# An antibody Fv against bacterial PTS lactose/cellobiose transporter subunit IIA

Target (residues unprefixed): MFADEELVMELLVNAGQARSDAMEAIRCAGQKDWQGATQLMASSESACLQAHKIQTALISQDEGCGKIKVNLILIHAQDHLMNAILCQDLAREIISLRKELHA

Starting Fv (heavy chain H:, light chain L:, each numbered sequentially): VH: QVQLQQSGAEVKKPGESLKISCKGSGYLSSYFRRGWVRQMPGKGLEWMGIINLLNSFTRYSPSFQGQVTISADKSISTAYMQWSSLKASDTAMYYCARVFHVFDPFGLFYSPKGLDIWGQGTMVTVSS VL: DIQMTQSPSTLSASVGDRVTITCRASQSIEDELAWYQQKPGKAPKLLIYQASNLQSGVPSRFSGSESGTEFTLTISSLQPDDFATYYCQQTYYSSRTFGQGTKLEIK

Here is the predicted structure of the unmutated complex.
Amino acid sequence: MFADEELVMELLVNAGQARSDAMEAIRCAGQKDWQGATQLMASSESACLQAHKIQTALISQDEGCGKIKVNLILIHAQDHLMNAILCQDLAREIISLRKELHA
Amino acid sequence: QVQLQQSGAEVKKPGESLKISCKGSGYLSSYFRRGWVRQMPGKGLEWMGIINLLNSFTRYSPSFQGQVTISADKSISTAYMQWSSLKASDTAMYYCARVFHVFDPFGLFYSPKGLDIWGQGTMVTVSS
Amino acid sequence: DIQMTQSPSTLSASVGDRVTITCRASQSIEDELAWYQQKPGKAPKLLIYQASNLQSGVPSRFSGSESGTEFTLTISSLQPDDFATYYCQQTYYSSRTFGQGTKLEIK
Repeated sequence: MFADEELVMELLVNAGQARSDAMEAIRCAGQKDWQGATQLMASSESACLQAHKIQTALISQDEGCGKIKVNLILIHAQDHLMNAILCQDLAREIISLRKELHA
Repeated sequence: QVQLQQSGAEVKKPGESLKISCKGSGYLSSYFRRGWVRQMPGKGLEWMGIINLLNSFTRYSPSFQGQVTISADKSISTAYMQWSSLKASDTAMYYCARVFHVFDPFGLFYSPKGLDIWGQGTMVTVSS
Repeated sequence: DIQMTQSPSTLSASVGDRVTITCRASQSIEDELAWYQQKPGKAPKLLIYQASNLQSGVPSRFSGSESGTEFTLTISSLQPDDFATYYCQQTYYSSRTFGQGTKLEIK
């Protein structure tokens, strides 16, 4: 069976929001808005947590034996989640650098 | 297709409290951020702030920080704006709008690009 | 804080004219600029995002361009329906600043 389309779309949306918020946090740090940067990183982490809950639901439905058929949109959604996680890691480093430069 | 419905016009006296609403309908409407824009009579548009309905995280324009409270109820896809004590200078049209994101079914890249879906506006009149 | 300055404040033109409205950012915002049209008593309508991308359903006579920190909205052949006030908005920084508006009056 294929994954529920609504779950896959929710995964995509949350991954996109996680990445978007991390990028905006970097821009806040560029303006010395440290509270805004912190808030946006927290918002990014919240979206990422929601995406992980959806992953867990899909893994449960798969039962570890391939019950979920993989299609291109599901692969794409997972790619965006992984990119969002990497973006968060890099954003934390960039924000730290900007704090050091503006100290 | 997403639509935003705002609460009706309000006539208030200075010092009264007020909470106005912006309810979204349509597929995934609670997953997109809501922005608020003020337009004083005969004046231009002013950015007030934004809320992410999923986690209630808010960011205010510096001019409006501490002046209003933006909140949301994700379960009914509704954002709110609230004043604890209205002033005559709060007389204005208040719009809510969806923050537009570039969306590709095979390559989702969230970059907020503007306000693509607008509510009809809520006129707030504060007079003594 | 970023300032967005529109010019002119008011523009009068005839049907069929080519008109341009400009918006200048006080610092670099890359291409992160949106244009809106607002008619009296109505909510604004998104015309252009990311400086030059036309929103779905917007007539092709509208176009946008950028040069450094200067952005232009062009209407290639003015129609009676284009009477409105036009706003730019920077979407690069979280302050998301609007320009003060340009009122386009049809002769």

All structures and binding effects here are inferred by computation, not observed.

## H:Phe57Thr + H:Phe103Ile

How does replacing two heavy-chain phenylalanines compare with the starting reference?

Prediction: The pair is strongly disfavored by the calculation, and no reliable pose emerges. H:Phe57 in CDR-H2 rests against target Gln39, Ala42 and Ser43, a surface that threonine may cover poorly. H:Phe103 has no persistent contact, but could share the blame.

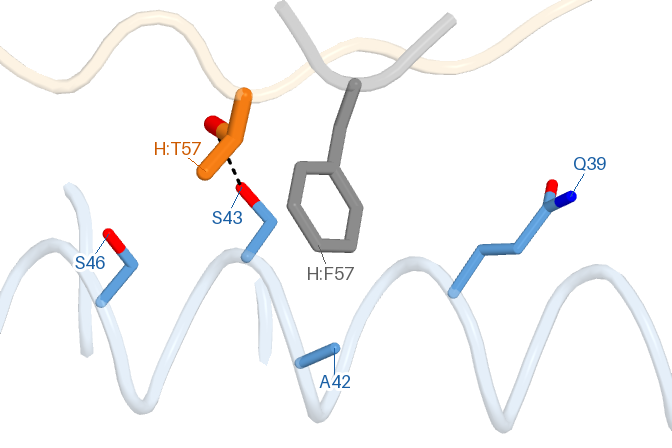
H:Phe57Thr near Gln39, Ala42, Ser43 and Ser46, with the old side chain gray, the new orange and target residues blue. Each close-up shows one of several predicted models, with close polar atoms joined by dashes; the description keeps to bonds found in a majority of the models.

## H:Tyr31Val + L:Arg96Lys

What do smaller side chains in CDR-H1 and CDR-L3 bring?

Prediction: They are expected to enhance affinity, and this design becomes the reference. H:Val31 gives up tyrosine's hydrogen bond to Glu10 but keeps the packing on Glu10 and Val13 and the backbone bond to Gln17. L:Lys96 preserves the Glu24 salt bridge. Nearby, H:Arg33 loses its Ser20 and Glu24 bonds and packs against Gln17, while H:Asn55 gains a bond to Ser46. The gain has no single evident source.

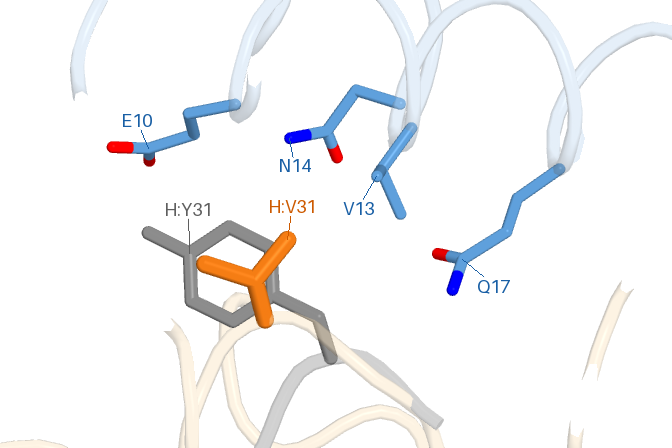
H:Tyr31Val beside Glu10, Val13, Asn14 and Gln17.

## H:Val31Pro + H:Ser111Asp

How do a CDR-H1 proline and a CDR-H3 acid fare?

Prediction: They are predicted to destabilize the complex. H:Asp111 gains a hydrogen bond to Ser20, but H:Pro31 loses valine's contacts with Glu10, Val13 and Gln17. Proline's constrained backbone may distort the loop.

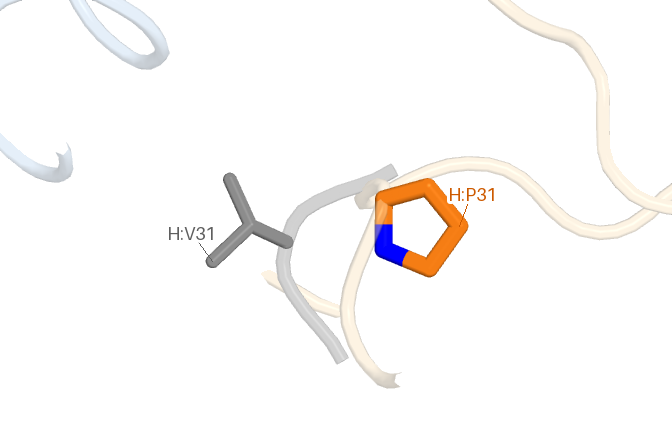
H:Val31Pro, with the old binder overlaid on the new pose.

## H:Arg59Phe + H:Leu108Gln

What follows from replacing a CDR-H2 arginine and a CDR-H3 leucine?

Prediction: Expected affinity is about unchanged, and the reference stays. H:Phe59 packs on Gln39 and Leu40 but forfeits arginine's Asp33 salt bridge and Gln39 hydrogen bond. H:Gln108 loses a backbone bond to Arg19. Aromatic packing may offset these losses.

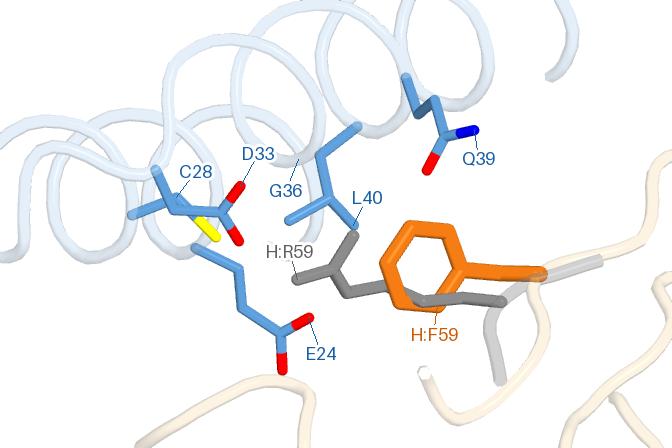
H:Arg59Phe with Glu24, Cys28, Asp33, Gly36, Gln39 and Leu40.

## H:Phe32Trp + H:Gly107Leu

What does extra bulk in CDR-H1 and CDR-H3 do?

Prediction: The calculation disfavors it. H:Trp32 loses phenylalanine's packing on Val13, while H:Leu107, like glycine, only grazes His76 and His80. The larger groups may disturb the loops without filling useful space.

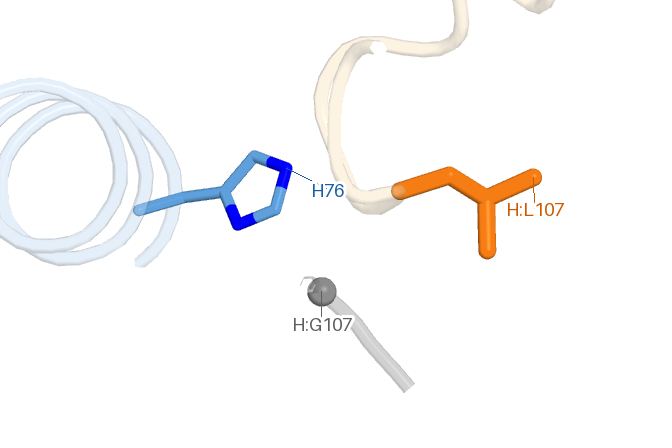
H:Gly107Leu near His76, with the old binder overlaid on the new pose.

## H:Tyr27His + H:Asn55Tyr

How do these CDR-H1 and CDR-H2 replacements compare with the reference?

Prediction: They are expected to reduce affinity sharply, leaving no dependable pose. In the reference, H:Tyr27 lies against Glu6 and H:Asn55 hydrogen-bonds to Ser46. A smaller ring at the first site or crowding at the second could be responsible.

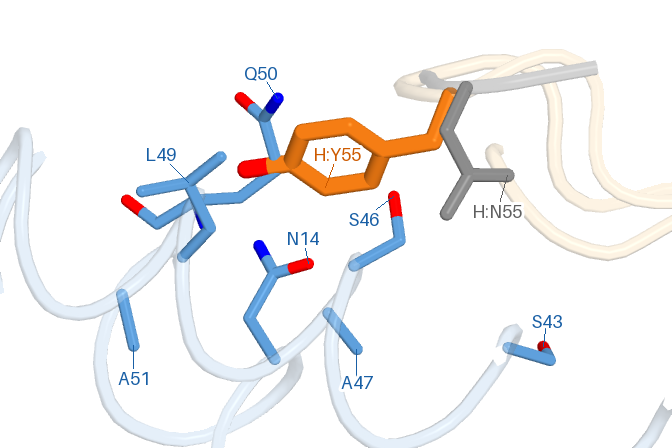
H:Asn55Tyr overlaid on the earlier pose, near Ser43, Ser46, Ala47 and Gln50.

## H:Phe32His + H:Phe109Asp

What happens when two loop phenylalanines become polar?

Prediction: The complex is predicted to be destabilized. H:His32 loses the packing on Val13, and H:Asp109 loses that on Arg19 without forming a salt bridge. Both sites seem to prefer a nonpolar ring.

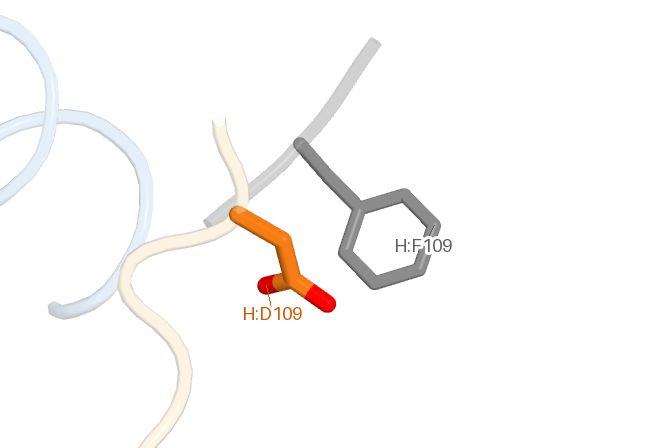
H:Phe109Asp, with the old binder overlaid on the new pose.

## H:Arg33Lys + H:Asn55Asp

What comes of conservative replacements in CDR-H1 and CDR-H2?

Prediction: This design is favored by the calculation and becomes the reference. H:Lys33 drops arginine's hydrogen bond to Gln17 but retains the packing there and the Asp21 salt bridge. H:Asp55 still bonds to Ser46. New packing of H:Leu54 on Gln50 and H:His101 on Gln17 suggests a closer overall fit.

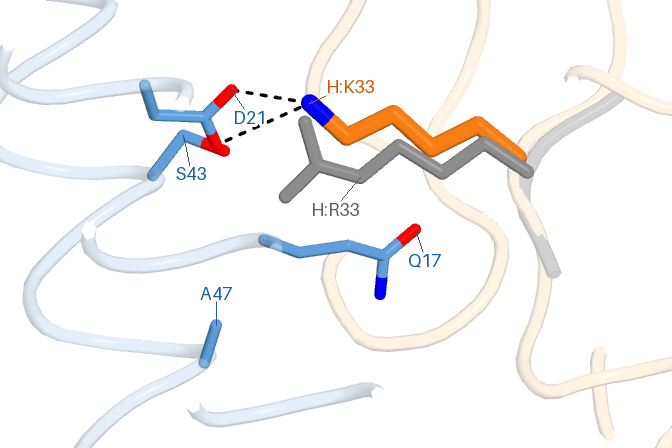
H:Arg33Lys with Gln17, Asp21, Ser43 and Ala47.

## H:Tyr27Asp + H:Phe57Tyr

How do a CDR-H1 acid and a CDR-H2 hydroxyl fare?

Prediction: They are predicted to destabilize the complex greatly. H:Asp27 abandons tyrosine's packing on Glu6 and Met9 and brings a probably repulsive negative charge near Glu6. H:Tyr57 keeps Ser43 but loses Gln39 and Leu40.

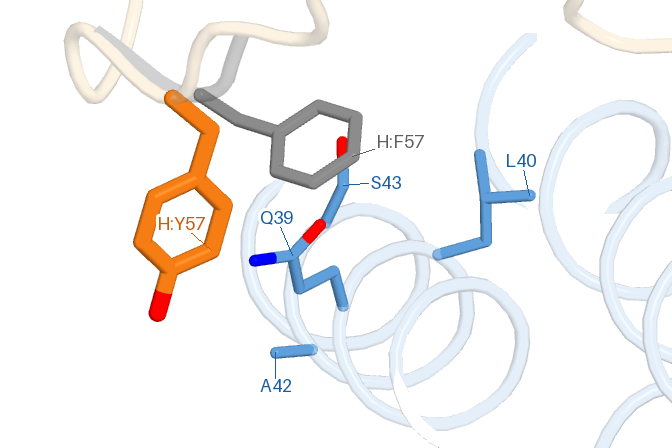
H:Phe57Tyr near Gln39, Leu40, Ala42 and Ser43.

## H:His101Met + H:Tyr110Asn

What results from replacing two rings in CDR-H3?

Prediction: The pair is expected to enhance affinity and is carried forward as the reference. H:Met101 extends histidine's packing on Gln17 to Gly16, where the absent side chain plausibly leaves room for flexible methionine. H:Asn110, like tyrosine, only brushes the target. H:Lys33 also gains a backbone bond to Gln17.

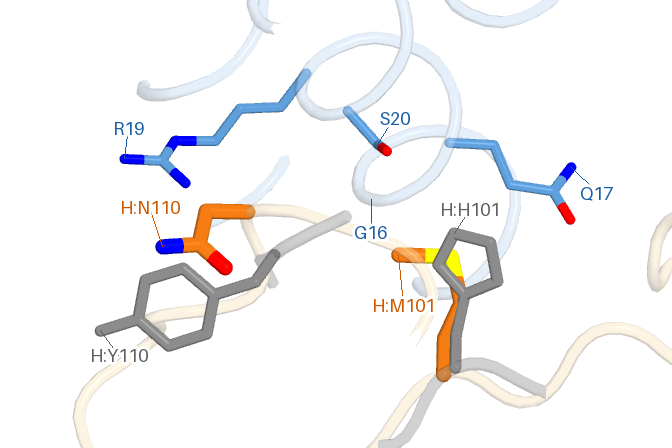
H:Tyr110Asn and H:His101Met with Gly16, Gln17, Arg19 and Ser20.

## H:Phe109Leu + H:Ser111Ile

What do branched hydrophobic side chains do in CDR-H3?

Prediction: They are disfavored by the calculation. H:Phe109 packs on Leu12, Gly16 and His80, with a backbone bond to Arg19. Leucine keeps only Leu12 and adds Ile73, H:Ile111 makes little contact, and H:Lys33 loses Gln17. Hydrophobicity alone appears insufficient.

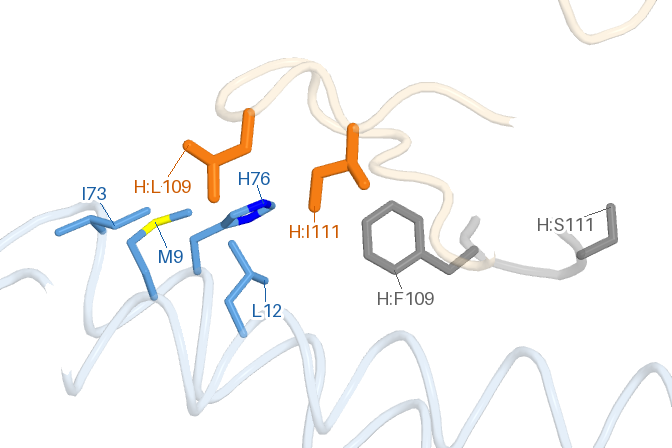
H:Phe109Leu and H:Ser111Ile near Met9, Leu12, Ile73 and His76, with the old binder overlaid on the new pose.

## H:Met101Pro + H:Phe103Leu

How does CDR-H3 respond to proline and leucine?

Prediction: The calculation is essentially neutral, so the reference stands. H:Pro101 keeps Gln17 but loses Gly16. H:Leu103 retains Leu12 and Val13, loses Met9, and gains backbone bonds to His76 and His80, which may compensate.

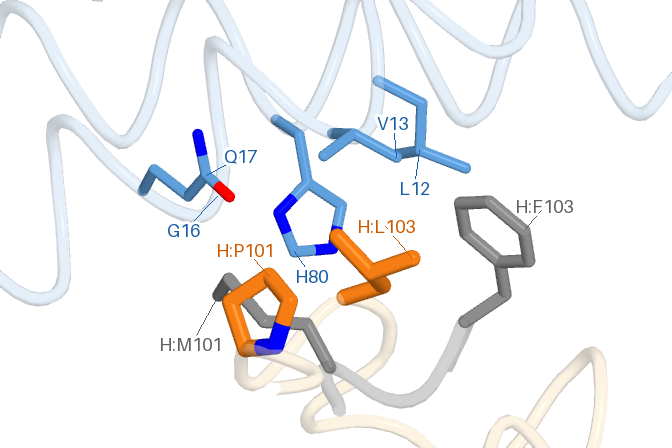
H:Phe103Leu and H:Met101Pro with Leu12, Val13, Gly16, Gln17 and His80, the old binder overlaid on the new pose.

## H:Phe103Leu + H:Asn110Tyr

What if that leucine accompanies a return to tyrosine?

Prediction: Affinity is expected to fall. H:Tyr110 packs on Ser20 and Met23 and hydrogen-bonds to Arg27, but H:Leu103 holds only Leu12, and H:Lys33 loses its backbone bond to Gln17. Leucine's fit apparently depends on the rest of the loop.

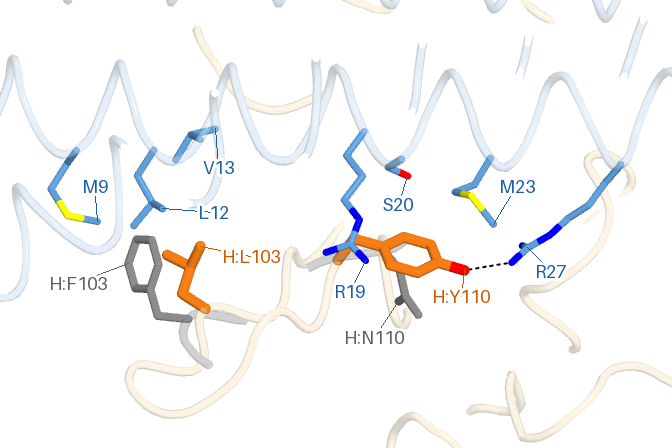
H:Asn110Tyr and H:Phe103Leu with Met9, Leu12, Val13, Ser20, Met23 and Arg27.

## H:Phe109Leu + H:Asn110Thr

How do these adjacent CDR-H3 replacements fare?

Prediction: They are predicted to destabilize the complex. H:Leu109 merely skims His80, losing the ring's broad packing, and H:Thr110 remains peripheral. The salt bridge from L:Lys96 to Glu24 also disappears. Losing phenylalanine is again a plausible cause.

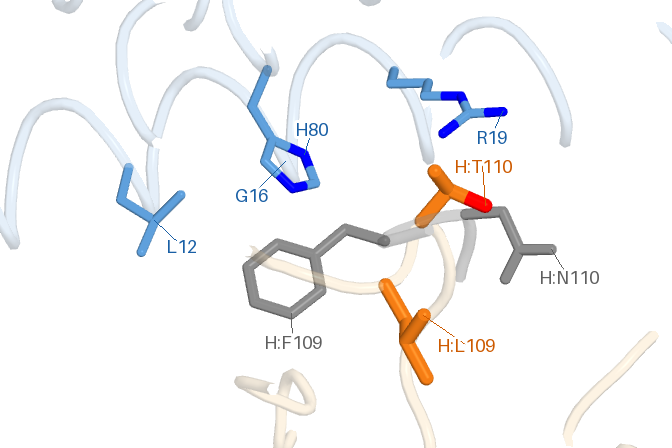
H:Asn110Thr and H:Phe109Leu near Leu12, Gly16, Arg19 and His80.

## H:Tyr27Ser + L:Gln27Phe

What follows from moving aromatic bulk from CDR-H1 to CDR-L1?

Prediction: The calculation strongly disfavors this design and finds no trustworthy pose. Serine is probably too small to reproduce H:Tyr27's packing on Glu6 and Met9. L:Gln27 only grazes Gln31, though its replacement may contribute.

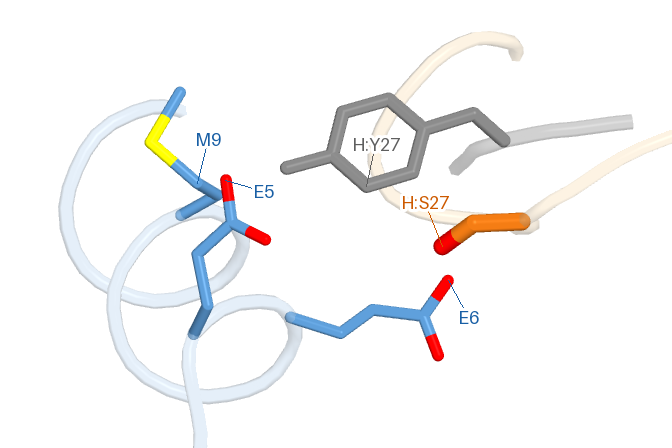
H:Tyr27Ser overlaid on the earlier pose, near Glu5, Glu6 and Met9.

## H:Phe57Tyr + L:Tyr92Phe

What if CDR-H2 gains a hydroxyl and CDR-L3 loses one?

Prediction: The exchange is expected to reduce affinity. H:Tyr57 still packs on Gln39, Leu40 and Ser43, and L:Phe92 keeps its packing and backbone bond with Arg27. The contacts leave the decline unexplained.

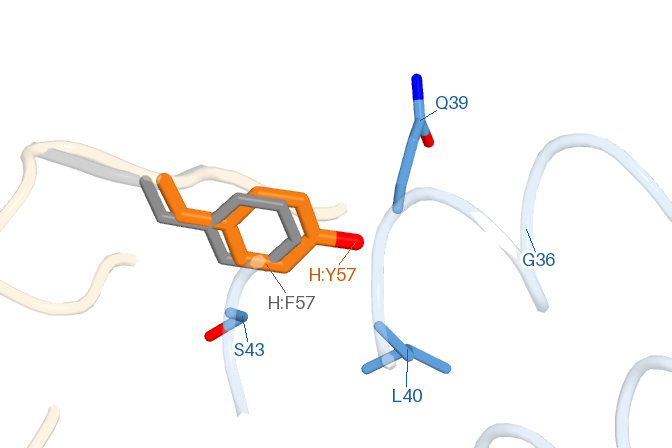
H:Phe57Tyr with Gly36, Gln39, Leu40 and Ser43.

## The resulting design

The best design combines H:Tyr31Val + H:Arg33Lys + H:Asn55Asp + H:His101Met + H:Tyr110Asn + L:Arg96Lys. The calculation favors it strongly over the start and models its interface confidently.

Final Fv: VH: QVQLQQSGAEVKKPGESLKISCKGSGYLSSVFKRGWVRQMPGKGLEWMGIINLLDSFTRYSPSFQGQVTISADKSISTAYMQWSSLKASDTAMYYCARVFMVFDPFGLFNSPKGLDIWGQGTMVTVSS VL: DIQMTQSPSTLSASVGDRVTITCRASQSIEDELAWYQQKPGKAPKLLIYQASNLQSGVPSRFSGSESGTEFTLTISSLQPDDFATYYCQQTYYSSKTFGQGTKLEIK

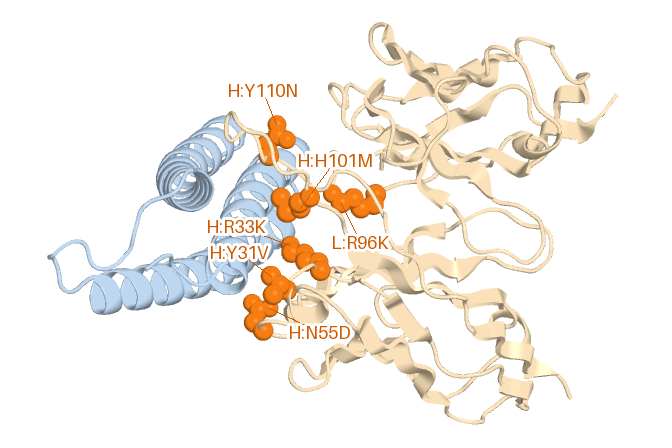
The final complex, with the target pale blue, the binder pale orange and changed side chains as orange spheres.

## What this target wants

Because replacements come in pairs, individual preferences are inferences. The predictions favor aromatic packing on the target's helices: H:Tyr27 on Glu6 and Met9, H:Phe32 on Val13, H:Phe57 on Gln39 and Leu40, and H:Phe109 on Leu12, Gly16 and His80. Nonpolar H:Val31, H:Met101 and H:Phe103 cover the stretch from Met9 to Gln17.

Among polar contacts, they favor H:Lys33 facing Asp21, L:Lys96 facing Glu24 and short H:Asp55 bonding to Ser46, with compact H:Asn110 at the margin. L:Tyr92 and L:Tyr93 pack on Arg27, while the H:Arg59 salt bridge to Asp33 seems replaceable.

They disfavor designs that put an acid near Glu6, proline at H:31 or tyrosine at H:55, or that replace the rings at H:27, H:32, H:57 or H:109, even with similar ones.